# Nanobody recognition of a helix and loop surface on a Pseudoalteromonas lipoprotein

The site considered here, on a lipoprotein from Pseudoalteromonas, poses a mixed chemical problem. Its helices and an adjoining loop present aromatic and aliphatic side chains among glutamines, serines and exposed peptide groups. A binder must cover the nonpolar surface while offering partners to the polar groups it removes from water.

The target sequence, possibly a single domain of the protein, is: MKWMMALTTVSVIGIGLACNSIYSEFKFLQSNQNVQEISSSMYESIIWHIDIYNNPTFYSKTSQYFDDELINTVEYQQLQILASKQSTPMVYINVSNKDLLQTKLHFRKVLKIKADTKLFAQQK

The starting nanobody (VHH) is: QVQLQESGGGLVQAGGSLKLSCTASGLTSSIYALGWFRQIARKKREFVASIRSISGNTNYLDSVKGRFIISRDDAKNTLYLQMNSLKPEDTAVYYCAAFELVPVDGFNFATIYWGQGTQVTVSS

Structure prediction before any mutation:
């Protein structure tokens, strides 16, 4: 197996005893590099989508992903795919200078308020 | 530049029907959906219906499914909302919207262009 394929351009398969170990390590490293917490703007975009569309399926999936108090880029992509399938496109809300911790506290409060409303509580 | 103008609002009795129109100009190939939103007094603007530009796939707010029909006439650049079996709860300012695809940080977002709105009042 050639080492250069795994580290420079794509997920690359290592073969053999040493290659299997390297493939596992490369996949772990690439997964960690590509999976990050989303930005404050992306959290606000999720809030906007929930508020505007009143979509219980999108809300339920969002709440599931936020169980560990973090939404990562892979989970965000799934939310975007769900929104696209429902013809309810996600809108970018630019709050690039907003503190992430304060944004997440606000996000948590919004999710709790939505869980208590008659619309989402009845449709869960 | 995208411009949207609504018409057809007015006063109607409960159980009645009304057809809203939205004339669009300046639509580009990056406009991938059109829609209707409404703002009920003292509430946030909410989604009502959308139609995808290419596929024609539609989506509706659950409370209007089976009563409202979104459609378009491409020759006239006009979006319609047929509203049947109107209820006092449907009283709102109705807004036409156009969705433009905007890539941000590897994610596909929408920018929304709004019309000025048209008042619909449903008397009991």
């Amino acid at each position: 197996m050639k080492w250069m394929m795994a580290l420079t351009t794509v997920s690359v398969i290592g073969i053999g005893l040493a290659c299997n170990s390297i493939y596992s390590e490369f996949k772990f490293l690439q997964s960690n590099q590509n999976v990050q917490e989303i930005s404050s703007s992306m959290y606000e975009s999720i809030i906007w989508h929930i508020d505007i569309y009143n979509n219980p399926t999108f809300y339920s999936k969002t709440s599931q992903y936020f169980d560990d108090e973090l939404i990562n880029t892979v989970e965000y992509q799934q939310l975007q795919i769900l929104a696209s399938k429902q013809s309810t496109p996600m809108v970018y809300i630019n709050v690039s200078n907003k503190d992430l911790l304060q944004t997440k506290l606000h996000f948590r409060k919004v999710l709790k308020i939505k869980a208590d409303t008659k619309l989402f509580a009845q449709q869960k | 530049q995208v411009q949207l103008q609504e018409s057809g609002g007015g006063l109607v009795q409960a159980g009645g029907s009304l057809k809203l129109s939205c004339t669009a100009s300046g639509l580009t190939s990056s406009i991938y959906a059109l829609g209707w939103f409404r703002q009920i007094a003292r509430k946030k603007r909410e989604f009502v219906a959308s139609i995808r530009s290419i596929s024609g796939n539609t989506n509706y707010l659950d409370s209007v499914k089976g009563r409202f029909i979104i459609s378009r006439d491409d020759a006239k650049n006009t979006l319609y909302l047929q509203m049947n079996s109107l209820k006092p709860e449907d009283t709102a300012v109705y807004y036409c919207a156009a969705f433009e695809l905007v890539p941000v940080d590897g994610f596909n977002f929408a920018t929304i262009y709004w019309g000025q709105g048209t008042q619909v009042t449903v008397s009991s």

Residues are numbered sequentially along each chain, not by an antibody convention. All structures are models, and every statement about binding is a prediction drawn from them, not a measurement. Each variant is compared with the baseline, the best design up to that point.

## CDR3 against the target loop and helices

A110S, in the binder's CDR3, ranks worse than the starting design and is dropped. Ala110 rests against target Pro89 and shares a main-chain hydrogen bond with target Met90. The variant cannot be placed reliably, so its contacts are unknown, but a hydroxyl may be costly to bury beside the proline ring.

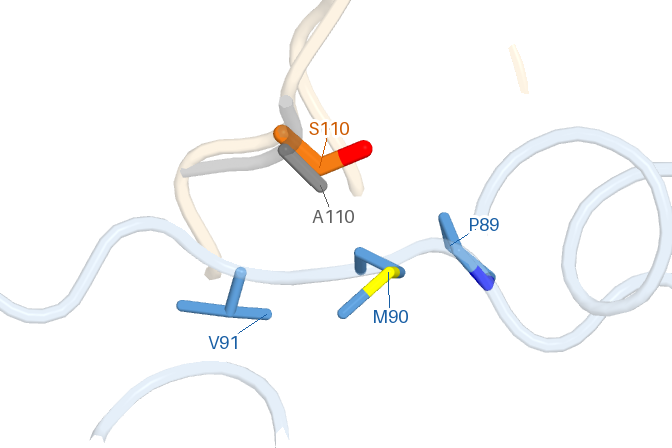
A110S is overlaid on the baseline pose near target Pro89, Met90 and Val91, with the old side chain gray, the new one orange and target residues blue. Dashes in these pictures mark polar contacts in a single prediction; only those that persist from model to model count as bonds in the text.

Combining Y32F in CDR1 with F107L in CDR3 weakens predicted binding, and the starting design stays. Binder Tyr32 lies against target Pro89, while binder Phe107 spans the target's helical residues Met42, Tyr76, Gln77 and Gln80. No dependable pose emerges for the variant. Leucine may cover this broad patch less well than a ring, although the pair does not separate the two effects.

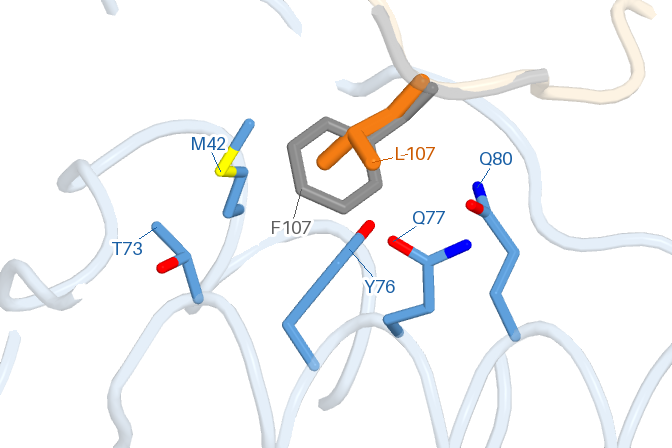
F107L is overlaid on the baseline pose among target Met42, Thr73, Tyr76, Gln77 and Gln80.

With L101P and F109Y, both in CDR3, the modelled interaction gets stronger, and this variant becomes the baseline. Binder Tyr109 keeps the phenylalanine's contacts with target Tyr76, Met90, Val91 and Tyr92, and adds a hydrogen bond to Tyr76. Position 101 has no persistent target contact before or after. The new bond is a plausible cause, but the pose shifts, and proline could also help by restricting CDR3.

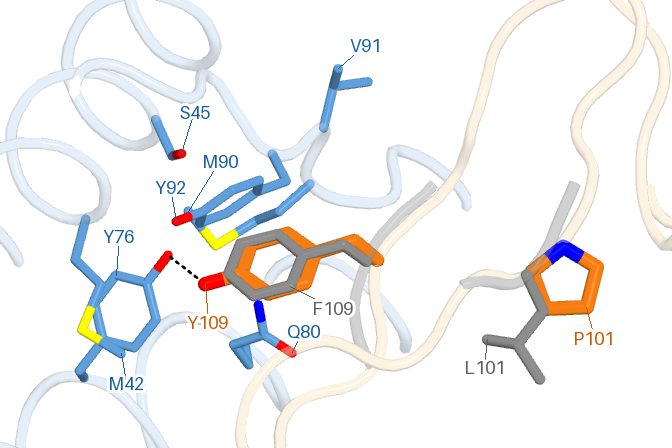
F109Y and L101P are shown with target residues including Tyr76, Met90, Val91 and Tyr92.

Y109P is predicted to be severely damaging, so tyrosine is retained. The variant has no trustworthy pose. Proline lacks both the aromatic ring that lies between target Tyr76 and the Met90 to Tyr92 stretch and the hydroxyl available for hydrogen bonding. It may also distort the backbone next to binder Ala110.

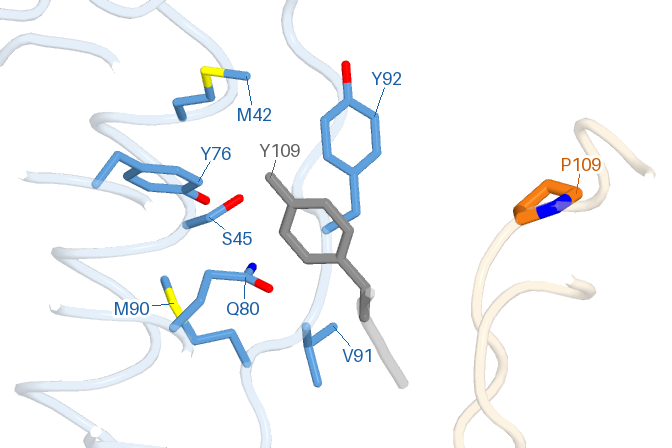
Y109P is overlaid on the baseline pose beside target Tyr76, Met90, Val91 and Tyr92.

## CDR2 and CDR1 around target Ser87 and Pro89

S50T, in CDR2, ranks better and is carried forward. Serine and threonine both hydrogen-bond to the backbone of target Ser87, so the contacts do not explain the gain. Threonine's branched side chain may hold the hydroxyl in position more firmly.

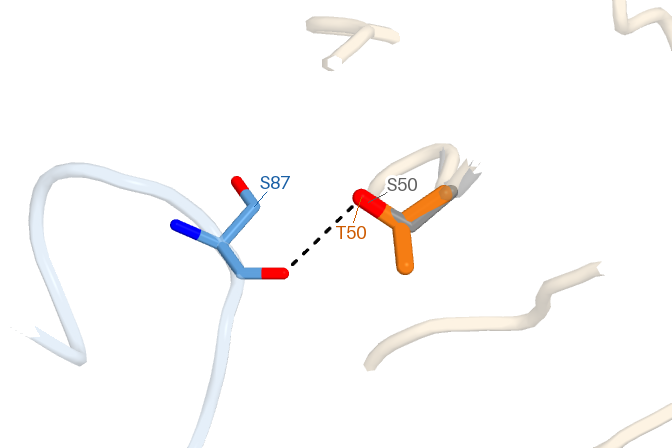
S50T is shown beside target Ser87, with the previous binder overlaid on the new pose.

Predicted binding is far weaker with Y32L and T50K, and neither is kept. The pair replaces the binder ring lying on target Pro89 and the short hydroxyl side chain bonded to target Ser87. A long, charged lysine probably fits poorly in threonine's place, but the variant's placement is uncertain and either substitution could be responsible.

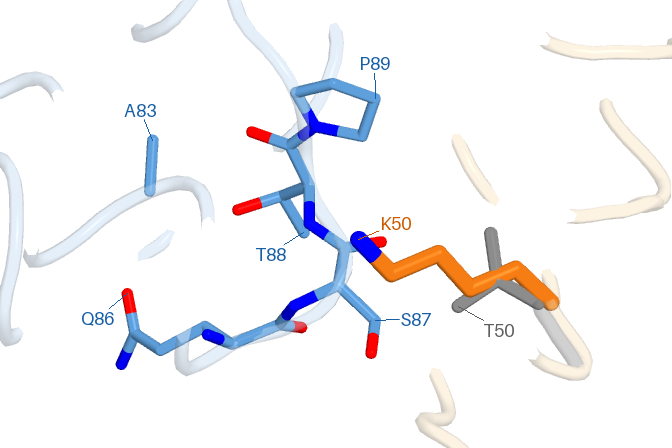
T50K is overlaid on the baseline pose near target Ala83, Gln86, Ser87, Thr88 and Pro89.

R52L, in CDR2, is predicted to be tolerated, ranking about level with the baseline, which stands. Binder Arg52 touches target Ser87 and hydrogen-bonds to the backbone of Ser84. In a shifted pose, leucine keeps only the Ser87 contact. The arginine's bond may therefore be worth little more than the bonds to water it replaces.

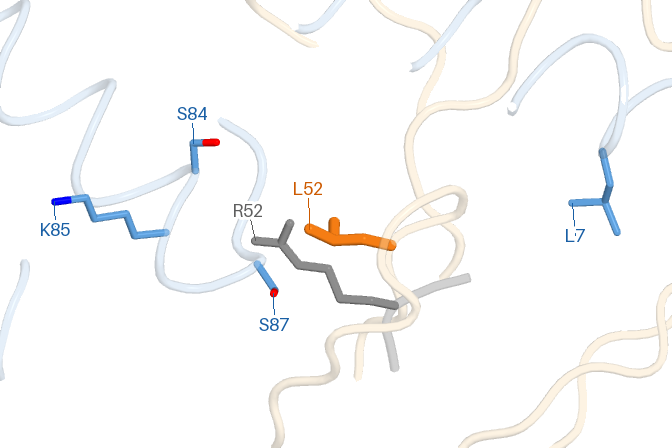
R52L is shown with target Leu7, Ser84, Lys85 and Ser87.

## The middle of CDR3

The CDR3 pair P103A and Y109N ranks worse and is set aside. Neither residue at binder position 103 engages the target steadily. Binder Asn109 hydrogen-bonds to target Tyr76 and Gln80 and still touches Tyr92, but gives up the packing against Tyr76, Met90 and Val91. As the pose moves, binder Phe99, Asp105 and Phe107 reach target Val91, Met42 and Thr73, respectively, while binder Ile112 leaves target Trp48. The new contacts apparently cannot replace the buried ring, though losing Pro103 may also matter.

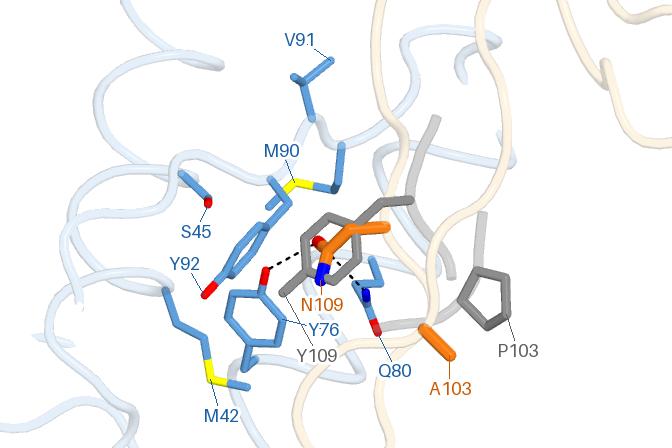
Y109N and P103A are shown with target residues including Tyr76, Gln80 and Tyr92.

Under F107N and Y109E, the modelled interaction gets much weaker, leaving the baseline unchanged. Both binder rings adjoining target Tyr76 are removed, and the model settles on no reliable arrangement. An amide and a carboxylate are expensive to dehydrate and probably make poor partners for the target's methionines, valine and tyrosines here.

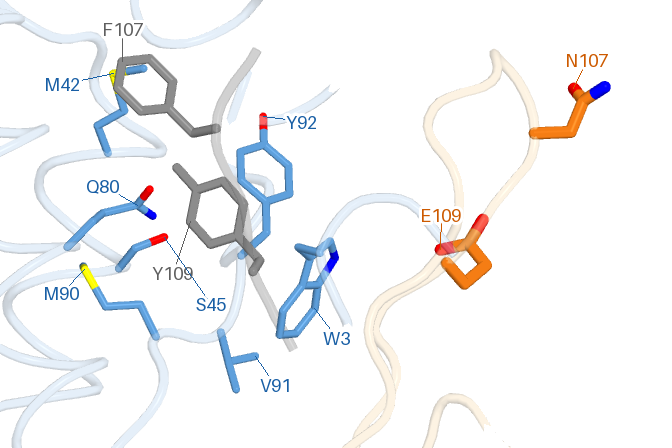
Y109E and F107N are overlaid on the baseline pose near target Met42, Gln80, Met90, Val91 and Tyr92.

P103Q is predicted to be advantageous and enters the baseline. Like proline, the glutamine makes no lasting target contact, and the differences appear elsewhere. Binder Tyr32 gains hydrogen bonds to the backbone and side chain of target Ser84, and binder Phe107 exchanges target Gln77 for Thr73. This suggests an indirect effect, perhaps through the conformation of CDR3.

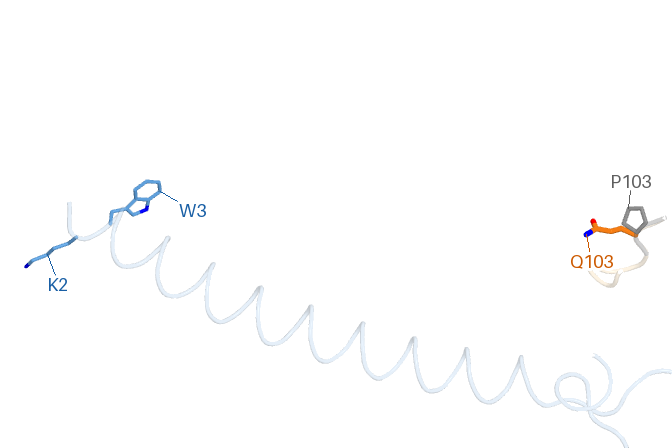
P103Q is shown with target Lys2 and Trp3.

Q103L gives weaker predicted binding, so glutamine remains. Leucine also lacks a steady target partner. Binder Tyr32 loses its bonds to target Ser84, although binder Lys44 and Phe107 gain packing against target Asp51 and Gln77, respectively. Since glutamine outranks both proline and leucine, a polar side chain may suit this apparently exposed position, and release from proline's rigidity is unlikely to be the whole explanation.

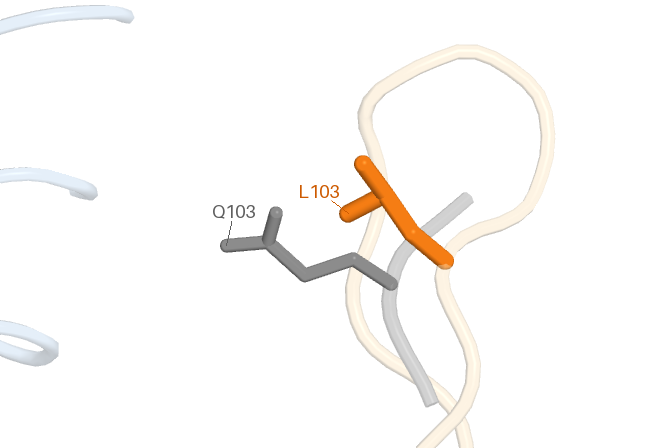
Q103L is shown with the previous binder overlaid on the new pose and no target residue near enough to draw.

## Contacts along target Ser84 to Tyr92

Together, R52L and N59S in CDR2 leave predicted binding essentially unchanged and are not adopted. In this baseline binder Arg52 only rests against target Ser87, as leucine does. Binder Ser59 preserves the asparagine's hydrogen bond to the backbone of target Gln86 and also touches Ser87. Elsewhere, binder Phe107 regains target Gln77, while binder Tyr32, Phe47 and Ala110 lose their respective contacts with the Ser84 backbone, Thr88 and Pro89. These changes may roughly cancel.

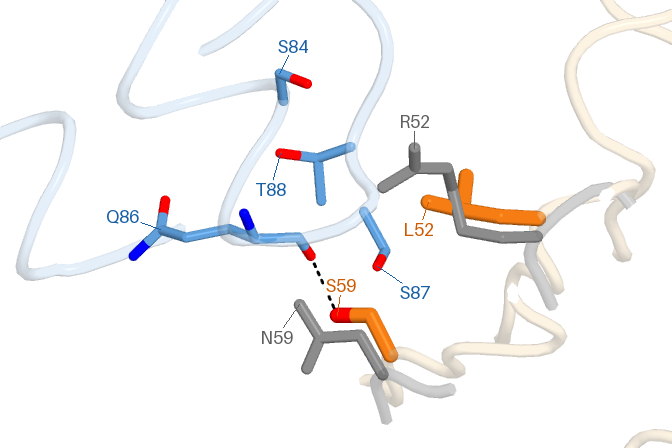
N59S and R52L are shown with target Ser84, Gln86, Ser87 and Thr88.

R52L paired with I112P, in CDR3, ranks better, and both join the baseline. Binder Leu52 stays against target Ser87, while binder Pro112 keeps target Val91 but loses Trp48. The pose shifts, with the same gains and losses elsewhere as in the preceding variant, so the contacts offer no clear explanation. Because R52L is neutral in earlier settings, stiffening of CDR3 by proline is a reasonable inference, but I112P is not tested alone.

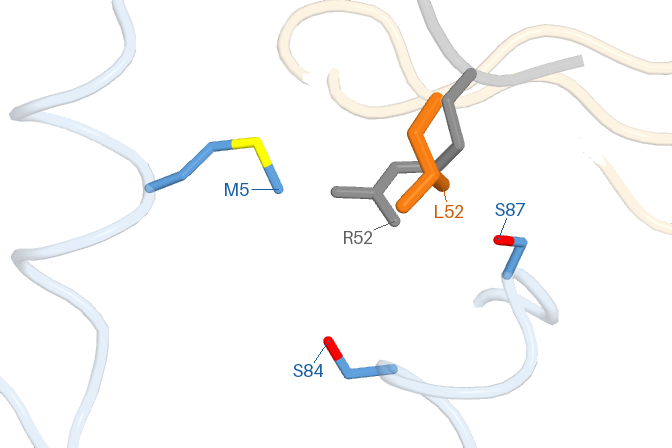
R52L is shown with target Met5, Ser84 and Ser87.

The combination of Y32W and Y109F is predicted to be damaging, and both tyrosines are kept. In an altered pose, binder Trp32 loses target Pro89 and finds no stable replacement. Binder Phe109 retains the ring's packing but lacks the hydrogen bond to target Tyr76. This agrees with a useful hydroxyl at position 109, although an oversized ring at position 32 could equally contribute.

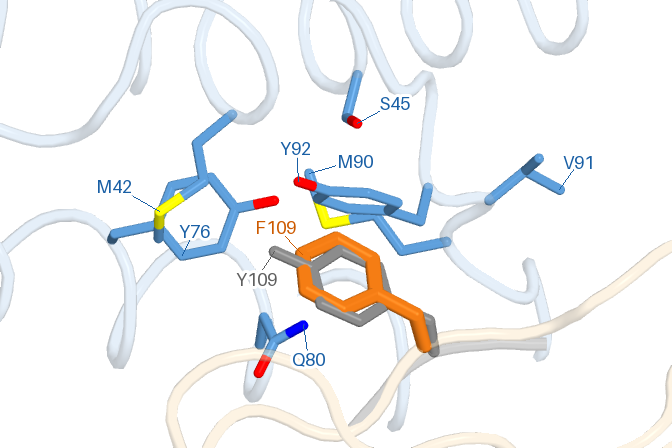
Y109F is shown with target residues including Tyr76, Met90, Val91 and Tyr92.

Y32F with N59S ranks about the same, and the baseline holds. Despite a change of pose, binder Phe32 still lies on target Pro89 and binder Ser59 still bonds to the backbone of target Gln86. The hydroxyl at position 32 thus seems dispensable here. That points to F107L as the likelier liability in the earlier pairing with Y32F, although the backgrounds differ.

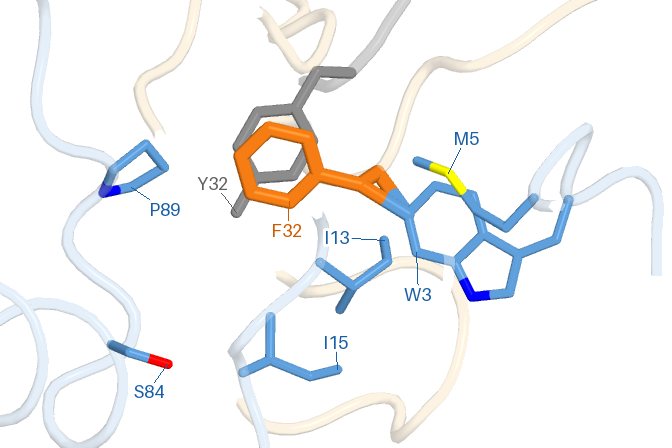
Y32F is shown with target residues including Ser84 and Pro89.

## The interface as a whole

The best design carries S50T, R52L, L101P, P103Q, F109Y and I112P. It ranks far better than the start, and its interface is predicted with confidence.

Its sequence is: QVQLQESGGGLVQAGGSLKLSCTASGLTSSIYALGWFRQIARKKREFVATILSISGNTNYLDSVKGRFIISRDDAKNTLYLQMNSLKPEDTAVYYCAAFEPVQVDGFNYATPYWGQGTQVTVSS

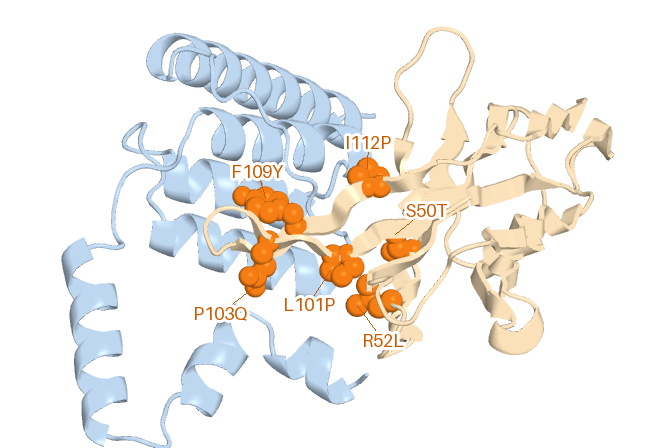
The final complex is shown with the target pale blue, the binder pale orange and side chains that differ from the start as orange spheres.

The predictions favor a binder with an aromatic core in CDR3. Phe107 covers the target's helical patch around Met42 and Gln80, while Tyr109 combines packing along target Met90 to Tyr92 with a hydrogen bond to Tyr76. Beside them, alanine is preferred to serine at position 110, whose backbone pairs with target Met90. Target Pro89 is covered by binder Phe99 and by tyrosine or phenylalanine at position 32.

In CDR2, the models favor compact polar side chains that meet the target backbone: threonine at 50, and asparagine or serine at 59. Position 52 accepts arginine or leucine. Glutamine is preferred at 103 without steady contact, whereas the prolines at 101 and 112 are supported only as members of pairs. The binder's framework also participates, with Phe37 and Phe47 against target Ile52 and Tyr53 and Lys44 in a salt bridge with target Asp51, though no variant tests these positions.

The predictions disfavor variants that exchange the rings at 107 and 109 for smaller or charged groups, and strongly disfavor proline at 109. On the less certain evidence of paired substitutions, lysine at 50 and leucine or tryptophan at 32 are also best avoided.